Mutating an antibody Fv against the antitoxin HigA

The target is the antitoxin HigA from Eubacteriales, or possibly one domain of it. Its site is mostly helical, with adjoining loops, and presents charged, polar and hydrophobic side chains.

Target sequence: MDDLKRHLQESLNDPAFRKVWAETEPEYQVVRQLIATRLNKGLTQKELAKLVGTTQSTIARIENGGQNVSIRTLSKLASALESEVKITLQPR

Starting Fv: VH: QVQLVQSGAEVKKPGSSVKVSCKASGGTFRNHMIHWVRQAPGQGLEWMGGIYPSEGTTDYNQRFKGRVTITADESTSTAYMELSSLRSEDTAVYYCARLGPSGYYVVSLGYWGQGTLVTVSS VL: DIVMTQTPLSLSVTPGQPASISCRSSQSLLGFDDDNYLHWYLQKPGQSPQLLIYFASNRASGVPDRFSGSGSGTDFTLKISRVEAEDVGVYYCMQEPTDPLTFGQGTKLEIK

A model of the two together, with the target as the first chain:
């Protein structure tokens, strides 16, 4: 984690990287919460895949930020994890 | 840059086993599925299975039914595929592959090893 | 298993002319998230497969815009608007929403 944090900070010095990061950072944070919730339930990616009717490879892709996760898709994953989705927009 | 480097070509006798290695570099290993795909001479691609290294969880194509064992060693960033009870029809190039990015997203099998030819002959 | 059927299996094209390859699946490839889990790969002679199109219609990084994908559900098409000599090889579709992952038989593209 420390090495990853350092690499992120160095990459954020690049304006092109900053633009993409700002557009995708909320998706990254959502994915981190998904991973934490799955692990707190004691489930493997393969077990979550079975619960939602997909493949382990697909769950692995989602948890690696493989594409934009829609609110509907997030709701299906949360339901399989016996969890609820709450979204807050915070003013800056 | 992520690279997948496989072990060298092998010649095997029917009934024996082969273990092909796939060493990953240039990224994190433990959090990415490693897939194995083979291609017999002049034939198409056939998925054999895969592993998620950090959980050790495998998926296998039932066509190989108990003959394939896929493992991973996080300390060396290396995945292995072992095929037992070899037959002449197992002669093929064996590839490891990993999901790779398009831009900033991880989308589909974008990183492939160079392939390992396994020849099974008397 | 989902059976993937490509047509044609072989295609000979004059340079500069278009090409079209069809891929049909035995079951819908819509995943639980409503995306089409259909990908296209090119295997150039002597090389490993390389990703061309992901999720039916998105070009992979570095793929020329003369390549395009379309379709949904069970019927998918890869188009090359103007075939070039570097496009020779075998094209494969692959499905992902269902284990085992399966590929089409391949379509060999040659220059006439």
């Amino acid at each position: 984690m420390d090495d990853l944090k350092r690499h992120l900070q160095e990459s954020l010095n690049d304006p092109a990287f900053r633009k993409v990061w700002a557009e995708t950072e909320p998706e990254y944070q959502v994915v981190r919460q998904l991973i934490a919730t799955r692990l707190n339930k004691g489930l493997t990616q393969k077990e979550l895949a079975k619960l939602v009717g997909t493949t382990q490879s697909t769950i692995a892709r989602i948890e690696n930020g493989g594409q934009n996760v829609s609110i509907r898709t997030l709701s299906k994953l949360a339901s399989a994890l016996e969890s609820e989705v709450k979204i807050t927009l915070q003013p800056r | 840059q992520v690279q997948l480097v496989q072990s060298g070509a092998e010649v095997k006798k029917p009934g024996s086993s082969v273990k092909v290695s796939c060493k990953a570099s240039g990224g994190t290993f433990r959090n990415h599925m490693i897939h194995w795909v083979r291609q017999a001479p002049g034939q198409g691609l056939e998925w054999m299975g895969g592993i998620y290294p950090s959980e050790g969880t495998t998926d296998y194509n039932q066509r190989f039914k108990g003959r394939v064992t896929i493992t991973a060693d996080e300390s060396t960033s290396t995945a292995y595929m072992e095929l037992s009870s070899l037959r002449s029809e197992d002669t093929a190039v064996y590839y490891c592959a990993r999901l790779g990015p398009s831009g900033y997203y991880v989308v589909s099998l974008g990183y492939w090893g160079q392939g390992t030819l396994v020849t099974v002959s008397s | 298993d989902i059976v993937m059927t490509q047509t044609p299996l072989s295609l000979s094209v004059t340079p500069g002319q278009p090409a079209s390859i069809s891929c049909r699946s035995s079951q819908s490839l819509l995943g639980f998230d409503d995306d089409n889990y259909l990908h296209w790969y090119l295997q150039k002679p002597g090389q490993s497969p390389q990703l061309l199109i992901y999720f039916a219609s998105n070009r992979a990084s570095g793929v020329p815009d003369r390549f395009s994908g379309s379709g949904s559900g069970t019927d998918f098409t890869l188009k090359i608007s103007r075939v070039e000599a570097e496009d020779v090889g075998v094209y494969y579709c692959m499905q992902e929403p269902t284990d085992p992952l399966t590929f089409g038989q391949g379509t060999k593209l040659e220059i006439k």

Binder residues carry the prefix H: for the heavy chain or L: for the light chain, and target residues have no prefix. Numbering is sequential along each chain. Every structure and outcome here is computed rather than measured. Each variant is compared with the parent sequence, the best design up to that point.

The first variant combines H:L99A and H:V106A in CDR-H3. H:L99 rests against R61, while H:V106 only grazes R61 and the G65 to Q67 loop. Here's what the pair does to this binder: it lowers predicted affinity. H:A99 still meets R61, and the H:A106 backbone hydrogen bonds to R61 and G66, but H:Y105 leaves the loop and H:V107 loses its backbone bond to R61. The smaller side chains may let CDR-H3 settle differently. Neither mutation is kept.

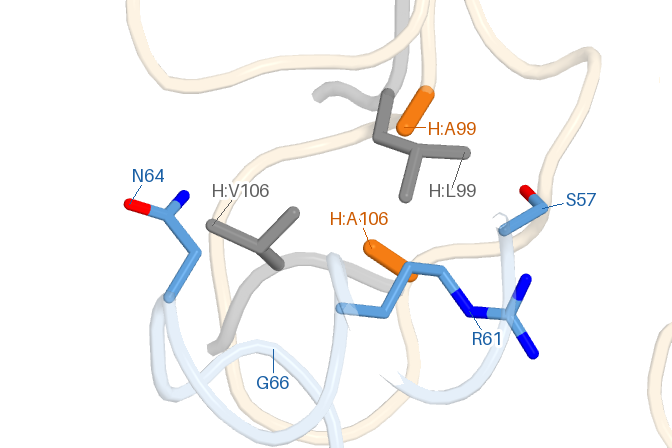
H:V106A and H:L99A near S57, R61, N64 and G66, with old side chains gray, new ones orange and target residues blue. Here and below, any dashes link polar atoms that lie close in one sampled model; only those that persist from model to model count as bonds in the text.

Let's talk about L:Y37N with L:F55I. The CDR-L1 tyrosine lies against T58, and the CDR-L2 phenylalanine brushes R61 and Q67. Predicted binding hardly changes, so the parent sequence stays. New hydrogen bonds, from L:N37 to R61 and L:E96 to S57, may offset lost heavy-chain contacts with S57, A60 and R61.

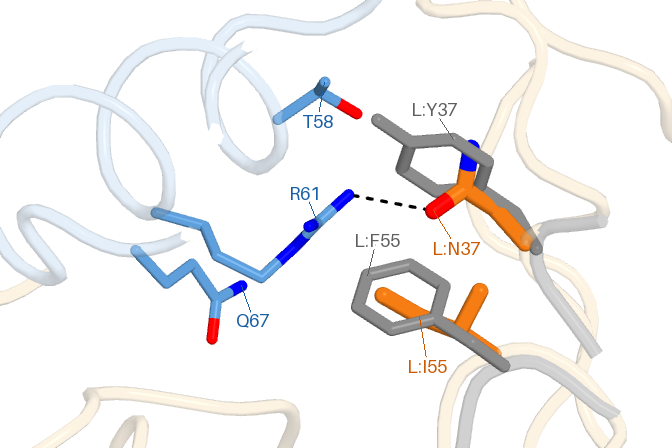
L:Y37N and L:F55I with target residues T58, R61 and Q67.

Next come H:Y105E and L:T98P. In CDR-H3, H:Y105 hydrogen bonds to E27 and leans on G66 and Q67, while L:T98 in CDR-L3 just reaches T55. What these mutations do to modelled binding is weaken it, and both are dropped. The pose shifts, the glutamate only skims the target's H7, and the proline remains marginal at T55. H:L99 comes away from R61, and L:E96 replaces H:H35 in bonding to S57. This variant cannot separate the two mutations' effects.

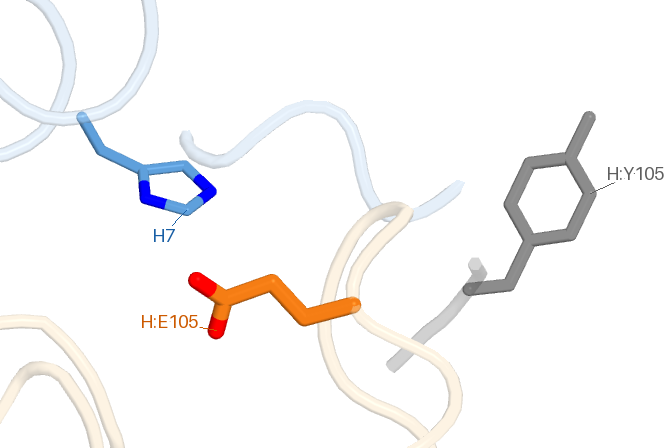
H:Y105E near the target's H7, with the old binder laid onto the new pose.

H:L99A is now paired with H:V107D, changing the leucine that rests on R61 and the valine whose backbone bonds to it. Set against the parent sequence, the variant is computed to bind less well and is discarded. Neither new residue holds a stable target contact, and the salt bridge from H:D59 to K46 disappears. H:L99A is a suspect, though it has not been tried alone.

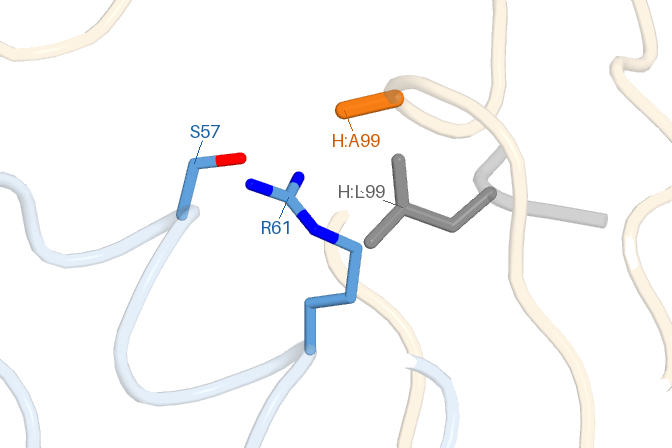
H:L99A with target residues S57 and R61.

L:D34G removes a CDR-L1 aspartate in faint contact with R72 and K76. For this binder, the mutation is predicted to be about neutral, and it is not adopted. Glycine makes no lasting contact, which suggests that the aspartate contributes little at this stage, despite the positive charges nearby.

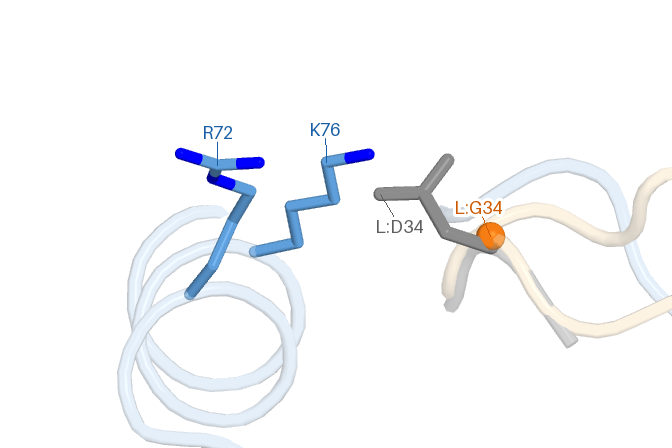
L:D34G with target residues R72 and K76.

H:Y52F and H:L99I are both conservative mutations. In CDR-H2, H:Y52 hydrogen bonds to Q45 and sits against Q45 and A60, while H:L99 contacts R61. Together they weaken predicted binding and are set aside. Both new residues keep the packing, but phenylalanine has no hydroxyl for Q45, and H:H35 loses its bond to S57 as L:E96 gains bonds to T55 and S57. Either the missing hydroxyl or isoleucine's branching could be responsible.

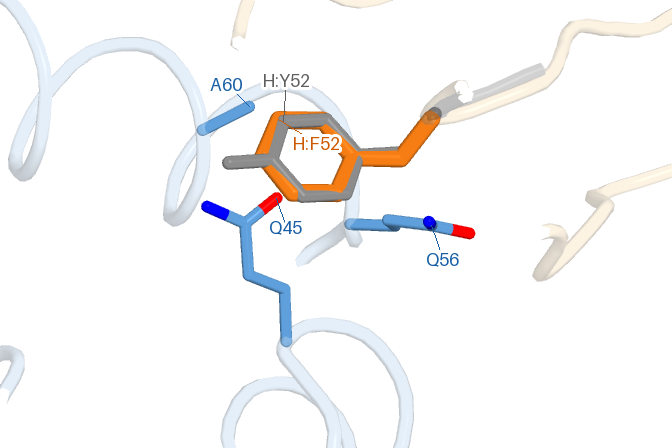
H:Y52F with target residues Q45, Q56 and A60.

L:P97V replaces a CDR-L3 proline that lightly touches T54 and T55. Here's what it does: it raises predicted affinity, and the variant becomes the parent sequence. Valine is just as peripheral, but its neighbor L:E96 gains a hydrogen bond to S57. Removing the proline ring may let the loop adjust. That bond also appears in unimproved variants, so it is unlikely to be the whole explanation.

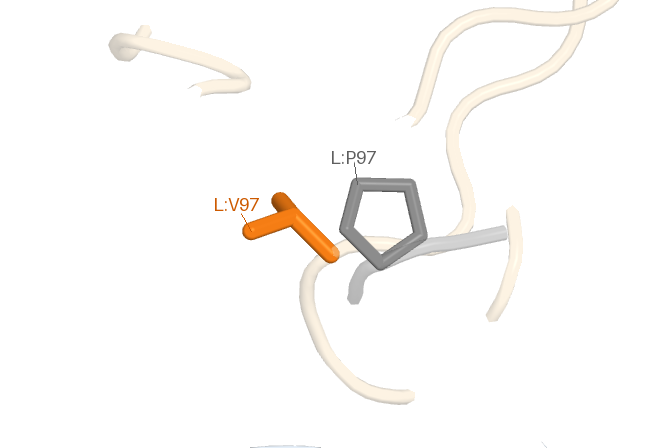
L:P97V, with no target residue close enough to draw.

Let's turn to L:L101P, also in CDR-L3, where the leucine has no consistent target contact. It helps modelled binding and joins L:P97V in the parent sequence. Proline makes no stable contact either, and the bond from L:E96 to S57 is lost. The contacts do not explain this gain, though an effect on loop shape is possible.

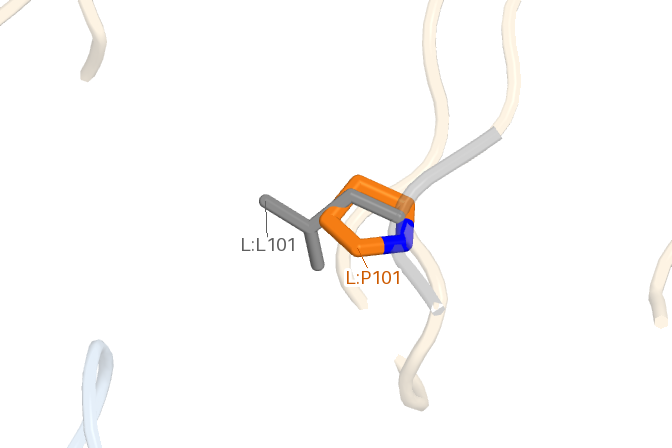
L:L101P, with no target residue near enough to show.

H:Y52T shrinks the tyrosine that bonds to Q45 and lies against Q45 and A60. What it does to predicted binding is weaken it, so tyrosine stays. Threonine hydrogen bonds to Q45 and Q56, but the ring's packing is gone, and H:T57 and H:D59 each lose a bond to Q56. A small polar residue apparently cannot stand in for a ring and hydroxyl together.

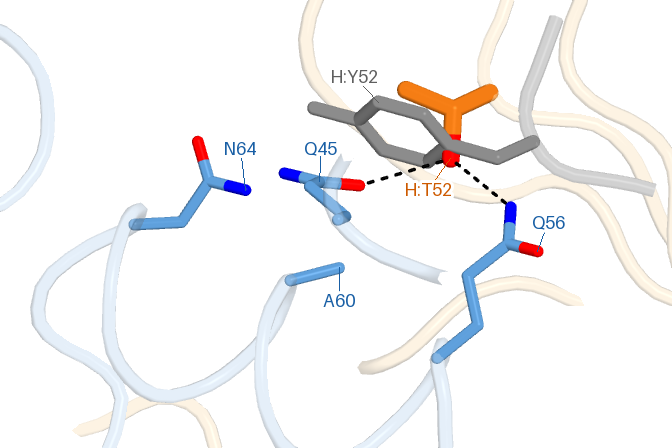
H:Y52T with target residues Q45, Q56, A60 and N64.

H:D59L changes the CDR-H2 aspartate that forms a salt bridge with K46 and a hydrogen bond with Q56. Compared with the parent sequence, its computed binding is inferior, and it is not kept. Leucine touches K46 but can make neither polar interaction, and the H:T57 backbone bond to Q56 also goes. This patch seems to need charge pairing and hydrogen bonding more than hydrophobic contact.

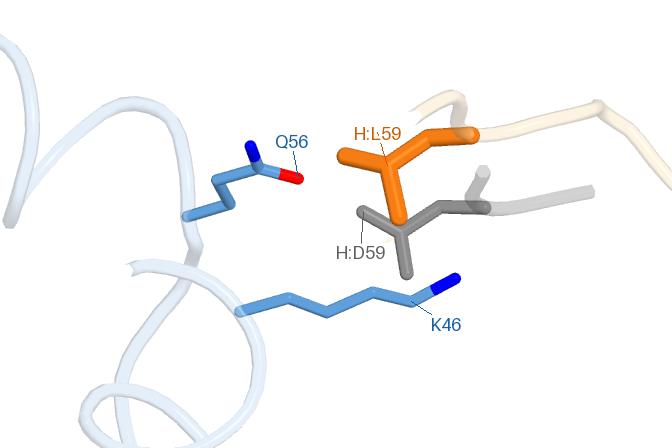
H:D59L with target residues K46 and Q56.

H:L99E puts an acid where leucine leans on R61. For this binder, it is predicted to hinder binding, and leucine remains. The glutamate hydrogen bonds to N64 instead of pairing with R61. H:V106 gains contacts, but H:H35 loses S57 and H:T57 loses contacts with K46 and Q56. The cost of drawing a charge out of water without a salt bridge may explain the result.

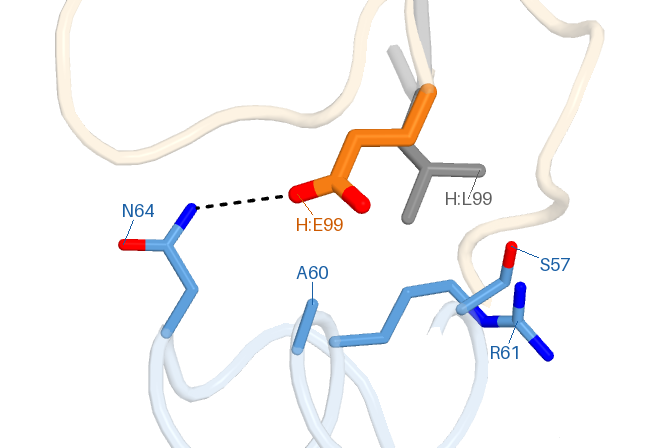
H:L99E with target residues S57, A60, R61 and N64.

H:Y105T comes with L:F32Q. H:Y105 contacts E27 and G66, while L:F32 in CDR-L1 nestles among V52, T54, I62, T73 and L77 and bonds through its backbone to K76. The pair greatly weakens predicted binding and is rejected. The variant cannot be placed reliably on the target, so its contacts are unknown. Putting a polar amide into a largely hydrophobic pocket is a plausible cause, but H:Y105T may contribute.

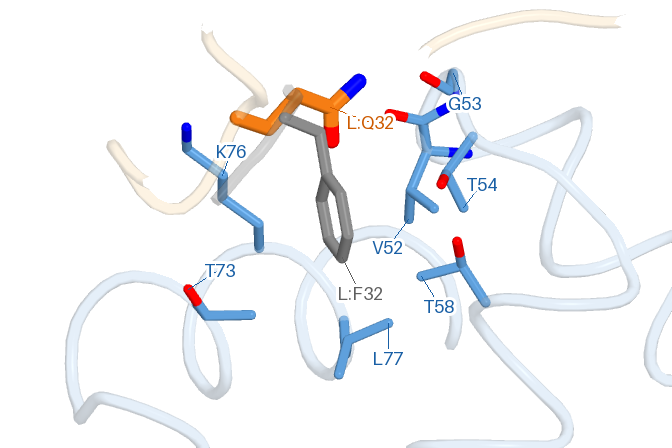
L:F32Q among V52, T54, T73, K76 and L77, with the variant laid onto the earlier design's pose.

H:L99H swaps the leucine beside R61 for histidine. Here's what that does: it keeps predicted affinity about the same, and the parent sequence stands. Histidine preserves the R61 packing and hydrogen bonds to S57. L:Y37 gains a bond to R61, while the L:E96 salt bridge to R61 and light-chain bonds to Q67 are lost. These changes appear to balance.

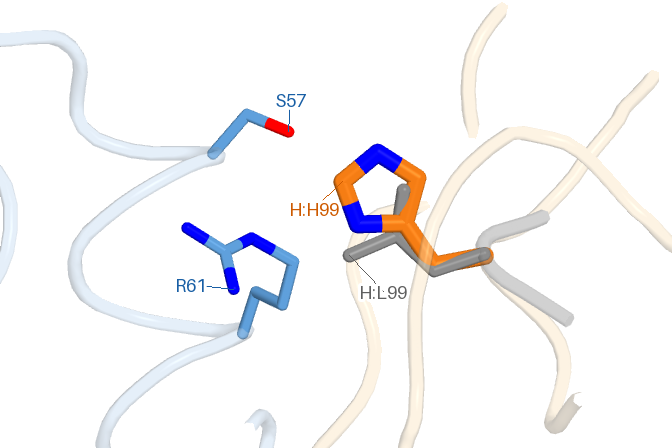
H:L99H with target residues S57 and R61.

Let's talk about H:Y105E with H:V107N. The tyrosine bonds to E27 and rests on G66, and the valine backbone bonds to R61. The pair helps predicted binding, and both mutations enter the parent sequence. Neither new residue holds onto the target, but H:P101 now packs against R61, H:Y104 against N64, and H:H32 hydrogen bonds to N64. CDR-H3 probably rearranges to bring other residues forward. H:Y105E fared worse earlier with another partner and parent sequence, so the credit belongs to the combination.

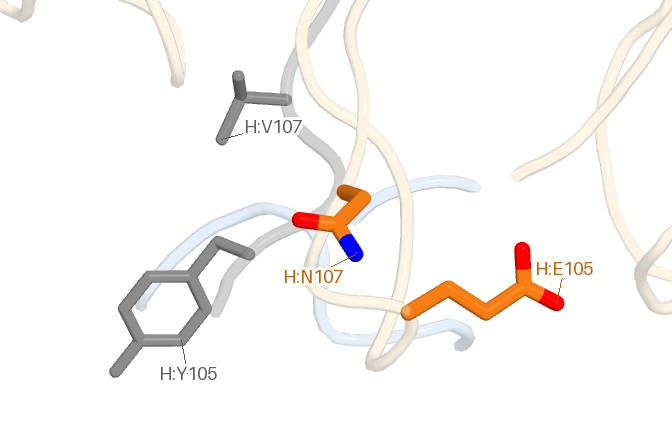
H:Y105E and H:V107N, with the old binder laid onto the new pose and no target residue close enough to draw.

H:G103T adds a side chain to a CDR-H3 glycine that skims N64, G65 and G66. Its effect on modelled binding is to weaken it, so glycine stays. Threonine makes only glancing contact, while the backbone bond between H:Y104 and N64 disappears, along with bonds from H:T57 and H:D59 to Q56. The loop may need glycine's small size or backbone freedom.

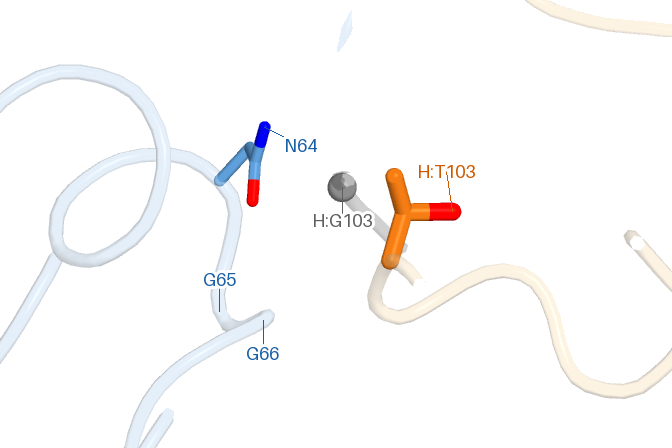
H:G103T with target residues N64, G65 and G66.

H:D59L returns alongside L:F55L. The aspartate engages K46 and Q56, and the phenylalanine now lies against Q67. Set against the parent sequence, the variant has far inferior predicted binding and is discarded. H:L59 has no stable contact, L:L55 scarcely reaches Q67, and heavy-chain backbone bonds to Q56, R61 and N64 are lost. H:D59L was already unfavorable alone, and the larger drop could reflect L:F55L or the changed parent sequence.

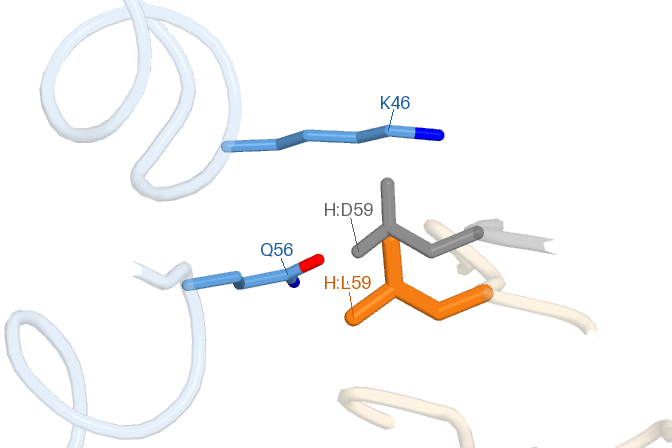
H:D59L with target residues K46 and Q56.

The best design carries L:P97V, L:L101P, H:Y105E and H:V107N. It is predicted to bind far better than the starting Fv, and its interface is modelled with confidence.

Final Fv: VH: QVQLVQSGAEVKKPGSSVKVSCKASGGTFRNHMIHWVRQAPGQGLEWMGGIYPSEGTTDYNQRFKGRVTITADESTSTAYMELSSLRSEDTAVYYCARLGPSGYEVNSLGYWGQGTLVTVSS VL: DIVMTQTPLSLSVTPGQPASISCRSSQSLLGFDDDNYLHWYLQKPGQSPQLLIYFASNRASGVPDRFSGSGSGTDFTLKISRVEAEDVGVYYCMQEVTDPPTFGQGTKLEIK

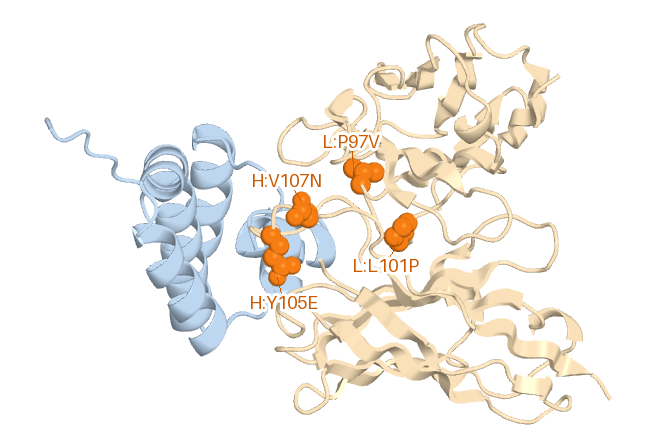
The final complex, with the target pale blue, the binder pale orange and side chains that differ from the start as orange spheres.

Against this target, the predictions favor a ring with a hydroxyl at H:Y52 for Q45 and A60, and an acid at H:D59 for K46 and Q56. They also appear to favor a large hydrophobic side chain at L:F32, although that evidence comes from a double mutation. In the final model, the acids H:E55, L:E96 and L:D34 pair with R38, R61 and R72, respectively, while L:Y37 and L:F55 lie against Q67.

In CDR-H3, the predictions favor leucine or histidine at H:99 and glycine at H:103, with H:P101 against R61 and the aromatic H:Y104 against Y28, N64 and G65. They disfavor an acid at H:99, threonine at H:52 or H:103, and leucine at H:59. The predicted gains come from keeping the main contacts while changing nearby CDR-H3 and CDR-L3 positions, where the new side chains hardly touch the target.